# Side-chain substitutions in a nanobody against a bacterial DUF4286 protein

The site on this bacterial DUF4286 domain-containing protein posed a mixed chemical problem. A helix presented valine, proline, methionine and leucine among acidic residues and a glutamine, with a strand alongside. A binder had to cover the greasy groups without leaving their polar neighbours buried and unpaired.

Target sequence: MATVLFMVKASIPKEKEEAFNRWYDEVHVPMFLQFNGAVSARRYKAILGEDKYQYLAMYELKDEATFQKLMDSDHFKALKADYDAKFGSVSERARVAYVQVFP

Starting nanobody: QVQLVETGGGLVQPGGSLRLSCAASGFTFDSSFMGWARQVPGKGLEWVSRITVDGSPGYQDSVKGRFTISRDNAKSTVYLQMNSLKPEDTAVYYCAKLNKANGIFTLLWGQGTQVTVSS

Predicted starting complex, target first:
Amino acid sequence: MATVLFMVKASIPKEKEEAFNRWYDEVHVPMFLQFNGAVSARRYKAILGEDKYQYLAMYELKDEATFQKLMDSDHFKALKADYDAKFGSVSERARVAYVQVFP
Amino acid sequence: QVQLVETGGGLVQPGGSLRLSCAASGFTFDSSFMGWARQVPGKGLEWVSRITVDGSPGYQDSVKGRFTISRDNAKSTVYLQMNSLKPEDTAVYYCAKLNKANGIFTLLWGQGTQVTVSS
Repeated sequence: MATVLFMVKASIPKEKEEAFNRWYDEVHVPMFLQFNGAVSARRYKAILGEDKYQYLAMYELKDEATFQKLMDSDHFKALKADYDAKFGSVSERARVAYVQVFP
Repeated sequence: QVQLVETGGGLVQPGGSLRLSCAASGFTFDSSFMGWARQVPGKGLEWVSRITVDGSPGYQDSVKGRFTISRDNAKSTVYLQMNSLKPEDTAVYYCAKLNKANGIFTLLWGQGTQVTVSS
């Protein structure tokens, strides 16, 4: 049962950082987890390297089929729209996903 | 043993109202995200509403203006007031709680309560 890690990197200006993190942790992450087959989430702050993205949201999905359903879903469209309405003018994102190959 | 128990579902005519309750037990209920999702026949699970620690609500567009989420932290209970109900609101409604353990966020779900909107 290979899981998928879906990762969303984000930039945010320093003056918006506190509100962004509060909203992300209290609103956006839980909203993502309402998708059936979303298993868990963690968020990280960059500490090393030249990366224009200071924050990483890491979501675990139960399998690749679930990831594909998410990408095609109205739920994911709503997640993106909410983000864009709140922070789209000041925040950039990059998305990647990995399928588990070990164990 | 964390438990979420939904009540308040039933059969109602279009235009009617229902109030759902979700009683949480088995943990120190505190400032935590609570939410509602629904399983609509033929469409899968979709989010409906959420309420943050400080009481800030959020709604899916299709229910905005008709549904109101609220919480009573002293009773460890979240409510969903559903007004102007439509046949497309027919679903099993699930309560959800944000769980945070060892730096990992997950959702815990209740058993669900059926809402049927029909003539």

Numbering is sequential along each chain and follows no antibody scheme. Every structure and every effect on binding here came from computation rather than experiment.

At the start, binder Phe33 and Leu98 met target Pro30, while binder Trp47, Arg50, Thr52 and Leu107 covered more of the helix. Binder Ile104, Phe105 and Thr106, in CDR3, lay along the target strand from Ser40 to Arg42.

## Glycine 35 to tyrosine

With glycine 35 to tyrosine in place, the binder was predicted to fall far short of the starting design. This CDR1 glycine had only grazed target Gln34, and the mutant could not be placed reliably on the target. Probably there was no room for a ring where there had been only a hydrogen.

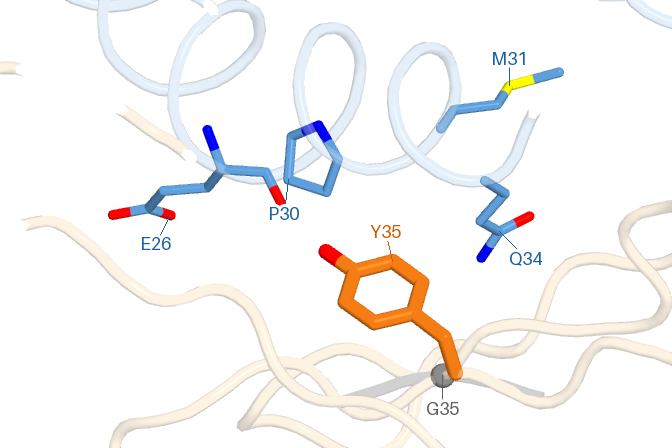
Glycine 35 to tyrosine, with the old residue gray, the new one orange, and target residues including Pro30, Met31 and Gln34 blue. Dashes in these pictures mark polar contacts in a single prediction; a bond that most other predictions lack is treated as absent in the text.

## Arginine 50 to threonine, leucine 98 to asparagine, threonine 106 to tryptophan

Relative to the running best, these three substitutions made a much poorer predicted binder. Binder Arg50 in CDR2 had touched target Met31, while Leu98 and Thr106 in CDR3 had touched target Pro30 and Ser40. No dependable complex emerged, so the shorter, the more polar and the bulkier side chain all remained suspects.

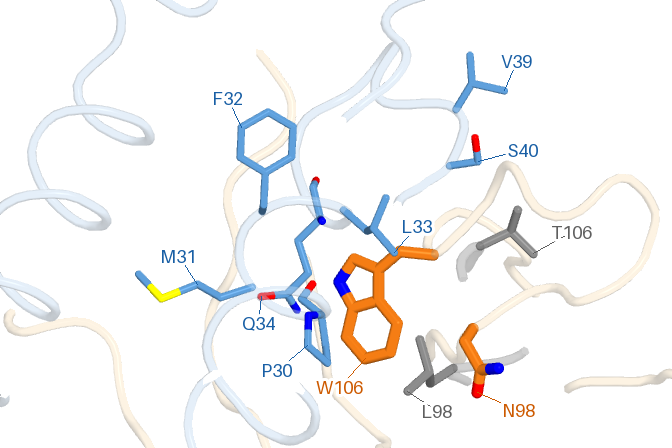
Threonine 106 to tryptophan and leucine 98 to asparagine, overlaid on the earlier pose near target Pro30 and Ser40.

## Leucine 98 to phenylalanine

The leucine 98 to phenylalanine mutant was classed by the calculation as strongly affinity-reducing. The leucine had rested against target Pro30, and with phenylalanine the binding mode became uncertain. Both are hydrophobic, so I suspect the flat, larger ring was a poor match in shape.

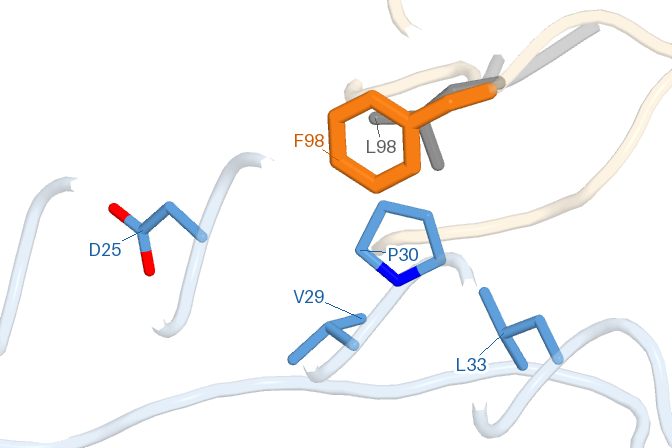
Leucine 98 to phenylalanine beside target Val29, Pro30 and Leu33.

## Arginine 50 to leucine, asparagine 102 to glycine, leucine 107 to valine

The computed outcome of this trio for target engagement was a large loss. Binder Arg50 had covered target Met31; in CDR3, Asn102 had brushed target Arg42 and Leu107 had met target Leu33 and Gln34. The mutant had no well-defined placement, leaving lost reach and a looser loop both plausible.

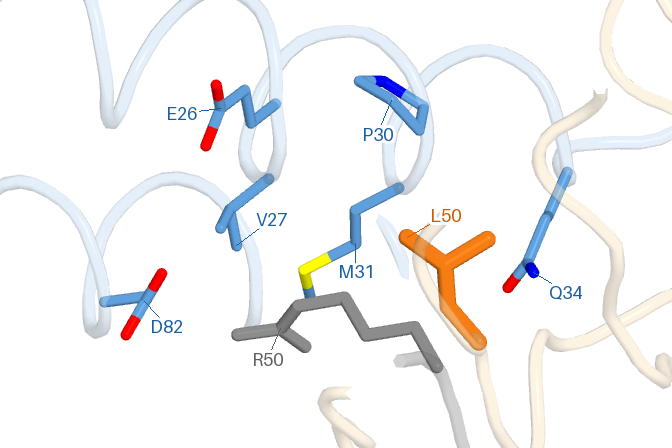
Arginine 50 to leucine near target Val27, Met31 and Gln34.

## Threonine 52 to asparagine

Once threonine 52 to asparagine was introduced, the modelled binding became much tighter, and this mutant became the running best. Both residues touched target Val27, but their CDR2 neighbours gained contacts. Binder Arg50 now lay against target Gln34 and hydrogen-bonded to it, and binder Val53 reached target Glu26, although framework Leu45 left target Asn36. Removing a branch next to the backbone may have let the loop settle better against the helix.

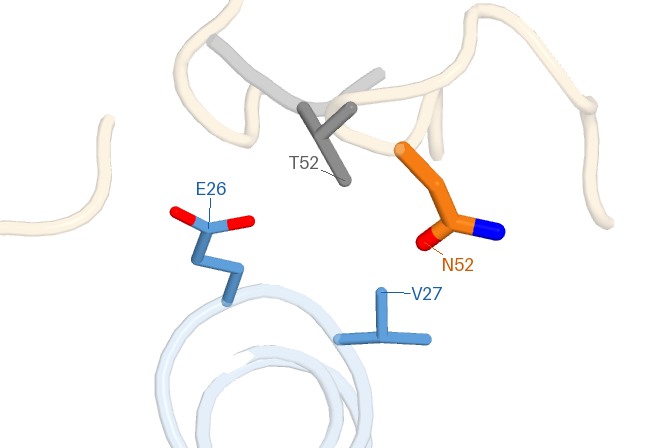
Threonine 52 to asparagine beside target Glu26 and Val27.

## Glycine 103 to tyrosine

When glycine 103 to tyrosine was added, the predicted verdict was severe impairment. The CDR3 glycine had skimmed target Ala41 and Arg42, and the mutant found no convincing fit. The loop may have needed glycine's small size or its backbone freedom.

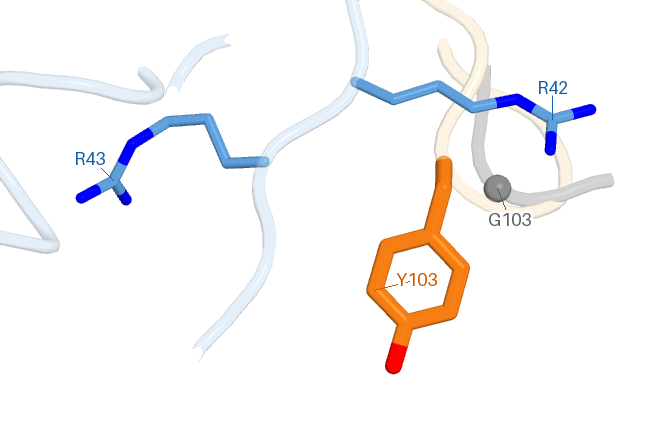
Glycine 103 to tyrosine, overlaid on the earlier pose near target Arg42 and Arg43.

## Leucine 107 to valine

With leucine 107 to valine as its only new substitution, the binder was predicted to underperform the running best badly. Leucine had spanned target Leu33 and Gln34, whereas valine gave no trustworthy complex. Valine is a carbon shorter and branches earlier, so it probably could not fill the same space.

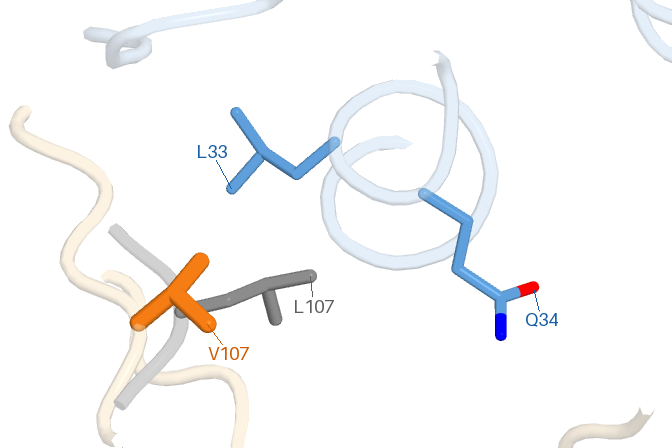
Leucine 107 to valine, overlaid on the earlier pose beside target Leu33 and Gln34.

## Phenylalanine 33 to aspartate, arginine 50 to glutamine, asparagine 52 to tryptophan

Against the running best, this combination made a far poorer binder in the model. Phe33 in CDR1 had covered target Pro30 and Gln34, binder Arg50 had engaged target Met31 and Gln34, and binder Asn52 had touched target Val27. The new arrangement was unresolved. A carboxylate against proline looked costly, but the three effects could not be separated.

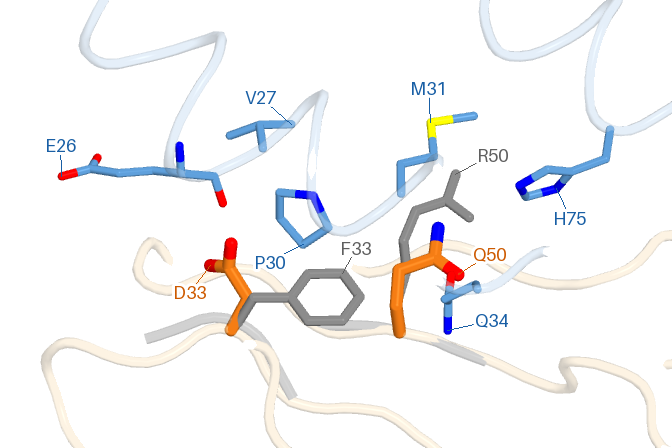
Arginine 50 to glutamine and phenylalanine 33 to aspartate, overlaid on the earlier pose near target Pro30, Met31 and Gln34.

## Phenylalanine 33 to isoleucine

The phenylalanine 33 to isoleucine mutant was computed to be sharply affinity-reducing. Without the ring over target Pro30 and Gln34, the binder had no settled position. Aromatic faces stack well on proline, and a branched aliphatic group was apparently no substitute.

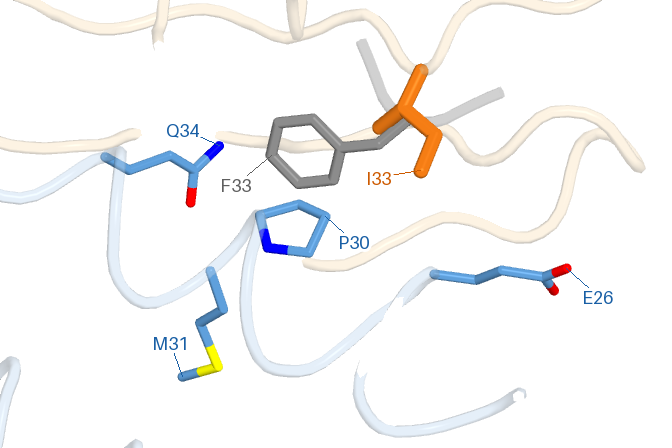
Phenylalanine 33 to isoleucine beside target Pro30 and Gln34.

## Phenylalanine 105 to tyrosine

The predicted outcome of phenylalanine 105 to tyrosine was a loss of engagement, though not a drastic one. This CDR3 residue kept its contacts with target Asp25, Val29 and Ala41, including the main-chain hydrogen bond to Ala41. The contacts therefore did not explain the loss, though partly burying the new hydroxyl may have carried a cost.

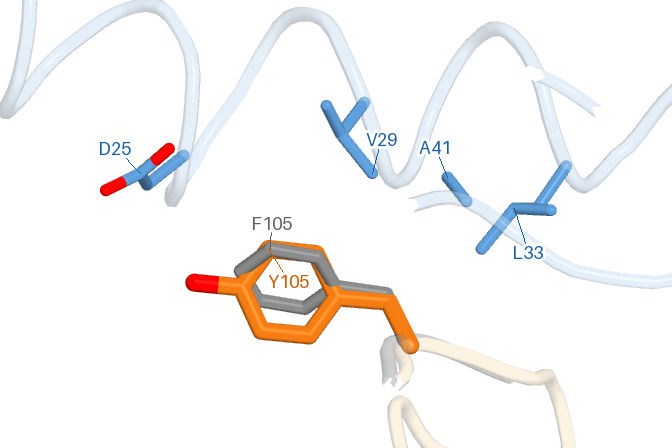
Phenylalanine 105 to tyrosine among target Asp25, Val29, Leu33 and Ala41.

## Valine 53 to threonine, leucine 98 to phenylalanine, phenylalanine 105 to leucine

Once these three substitutions were introduced, the expected binding became much weaker. Binder Val53 had met target Glu26, and binder Leu98 and Phe105 had covered the adjacent target residues Pro30 and Val29. No reliable geometry replaced those contacts. Phenylalanine at 98 had already fared poorly alone, and shrinking residue 105 evidently did not rescue it.

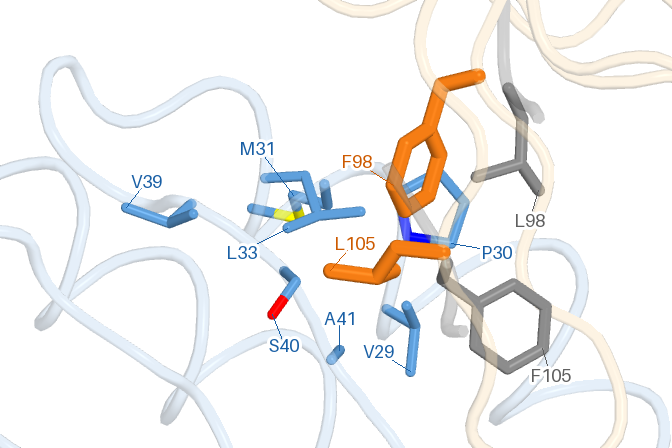
Phenylalanine 105 to leucine and leucine 98 to phenylalanine, overlaid on the earlier pose near target Val29, Pro30 and Ala41.

## Leucine 98 to phenylalanine, asparagine 99 to glutamine, phenylalanine 105 to leucine

For this set, the computed verdict on binding was heavy impairment. Asn99 in CDR3 had made no lasting contact with the target, and the complex was again ill-defined. The exchange of leucine and phenylalanine, shared with the previous mutant, was the likelier cause.

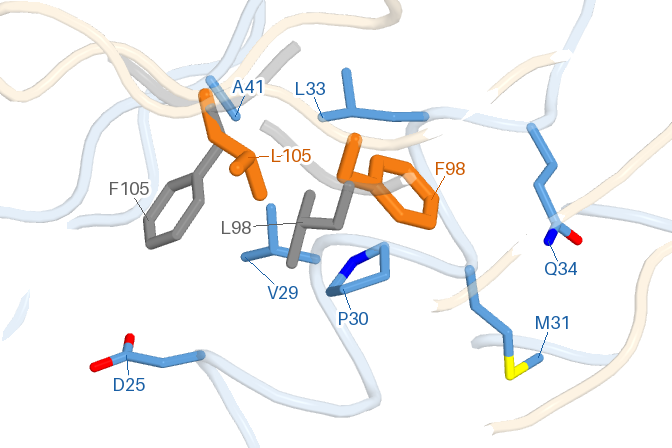
Phenylalanine 105 to leucine and leucine 98 to phenylalanine beside target Asp25, Val29, Pro30 and Ala41.

## Phenylalanine 33 to methionine

With phenylalanine 33 to methionine in place, the binder trailed the running best by a wide predicted margin. The ring's contacts with target Pro30 and Gln34 gave way to an indeterminate complex. A flexible hydrophobe had now failed like a branched one, strengthening the case for an aromatic face.

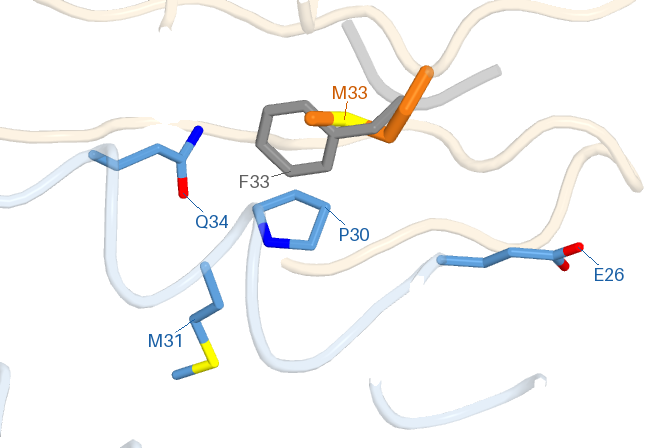
Phenylalanine 33 to methionine beside target Pro30 and Gln34.

## Phenylalanine 33 to tryptophan, proline 57 to isoleucine, alanine 101 to glutamate

Relative to the running best, these substitutions made a better predicted binder, and all three were carried forward. Binder Trp33 kept the contacts with target Pro30 and Gln34. Positions 57 in CDR2 and 101 in CDR3 had no persistent target contact before or after. The broader ring was a tempting explanation, but it was never tested alone, and the other two could have acted through loop shape or charge.

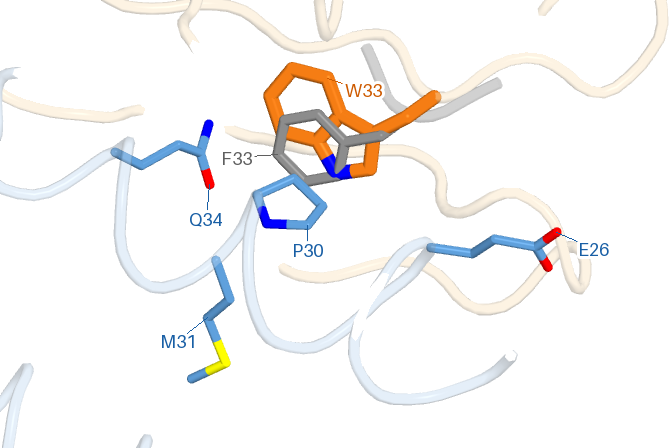
Phenylalanine 33 to tryptophan beside target Pro30 and Gln34.

## Asparagine 52 to threonine, isoleucine 57 to threonine, isoleucine 104 to valine

This triple mutant was predicted to be strongly affinity-reducing. Binder residue 104 still touched target Arg42, and residue 57 still had no regular partner. Where binder Asn52 had rested on target Val27, however, threonine only grazed Glu26 and Val27. Binder Ser49 and Arg50 lost their hydrogen bonds to target Gln34, Arg50 left target Met31, and binder Asp54 came near the like-charged target Glu26. This partly mirrored the earlier gain from asparagine, pointing to position 52 without isolating it.

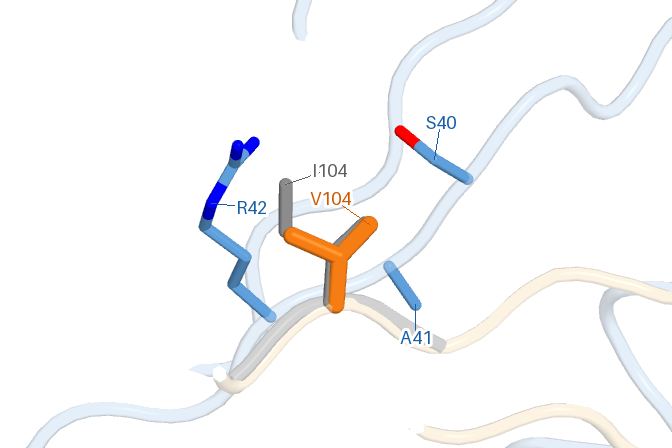
Isoleucine 104 to valine beside target Ser40, Ala41 and Arg42.

## Tryptophan 33 to arginine, phenylalanine 105 to methionine, leucine 107 to arginine

The modelled outcome of these substitutions for engagement was a large loss. The three binder residues had covered target Pro30, Val29 and Leu33 respectively, along with their neighbours, and the mutant could not be positioned with any certainty. Removing two rings and bringing two charges to a largely nonpolar patch probably undid the packing.

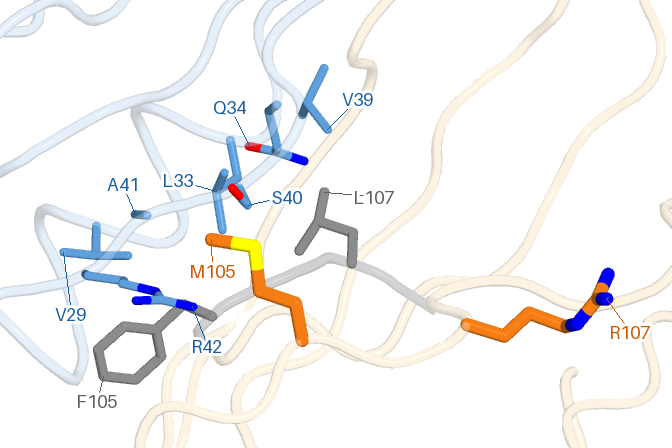
Phenylalanine 105 to methionine and leucine 107 to arginine, overlaid on the earlier pose near target Val29, Leu33, Gln34 and Ala41.

## The resulting design and the target's preferences

Best design overall: QVQLVETGGGLVQPGGSLRLSCAASGFTFDSSWMGWARQVPGKGLEWVSRINVDGSIGYQDSVKGRFTISRDNAKSTVYLQMNSLKPEDTAVYYCAKLNKENGIFTLLWGQGTQVTVSS

It carried threonine 52 to asparagine, phenylalanine 33 to tryptophan, proline 57 to isoleucine and alanine 101 to glutamate. Its interface was confidently modelled, and its predicted binding was far better than that of the start.

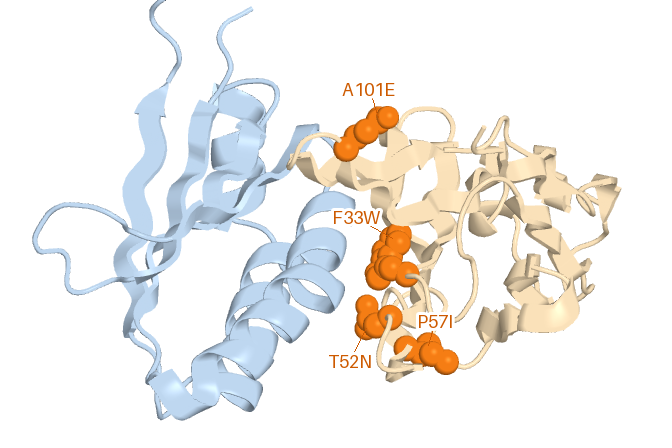
The final complex, with the target pale blue, the binder pale orange and the side chains that differ from the start as orange spheres.

The predictions favored a closely fitted nonpolar cover for the target helix: an aromatic ring at binder position 33 and leucine at 98 around target Pro30, and leucine at 107 against target Leu33 and Gln34. At binder position 105 they preferred phenylalanine to tyrosine, bridging helix and strand with its backbone paired to target Ala41. On the polar side they favored asparagine at binder position 52, beside target Val27, in a design where binder Arg50 and the Ser49 backbone hydrogen-bonded to target Gln34.

They argued against tyrosine in place of binder Gly35 or Gly103, nonaromatic residues at 33, phenylalanine at 98 and a shorter side chain at 107. Charges on the nonpolar patch and replacements for binder Arg50 also fared poorly, though only combinations tested them. At this site, side-chain shape appeared to matter as much as hydrophobicity.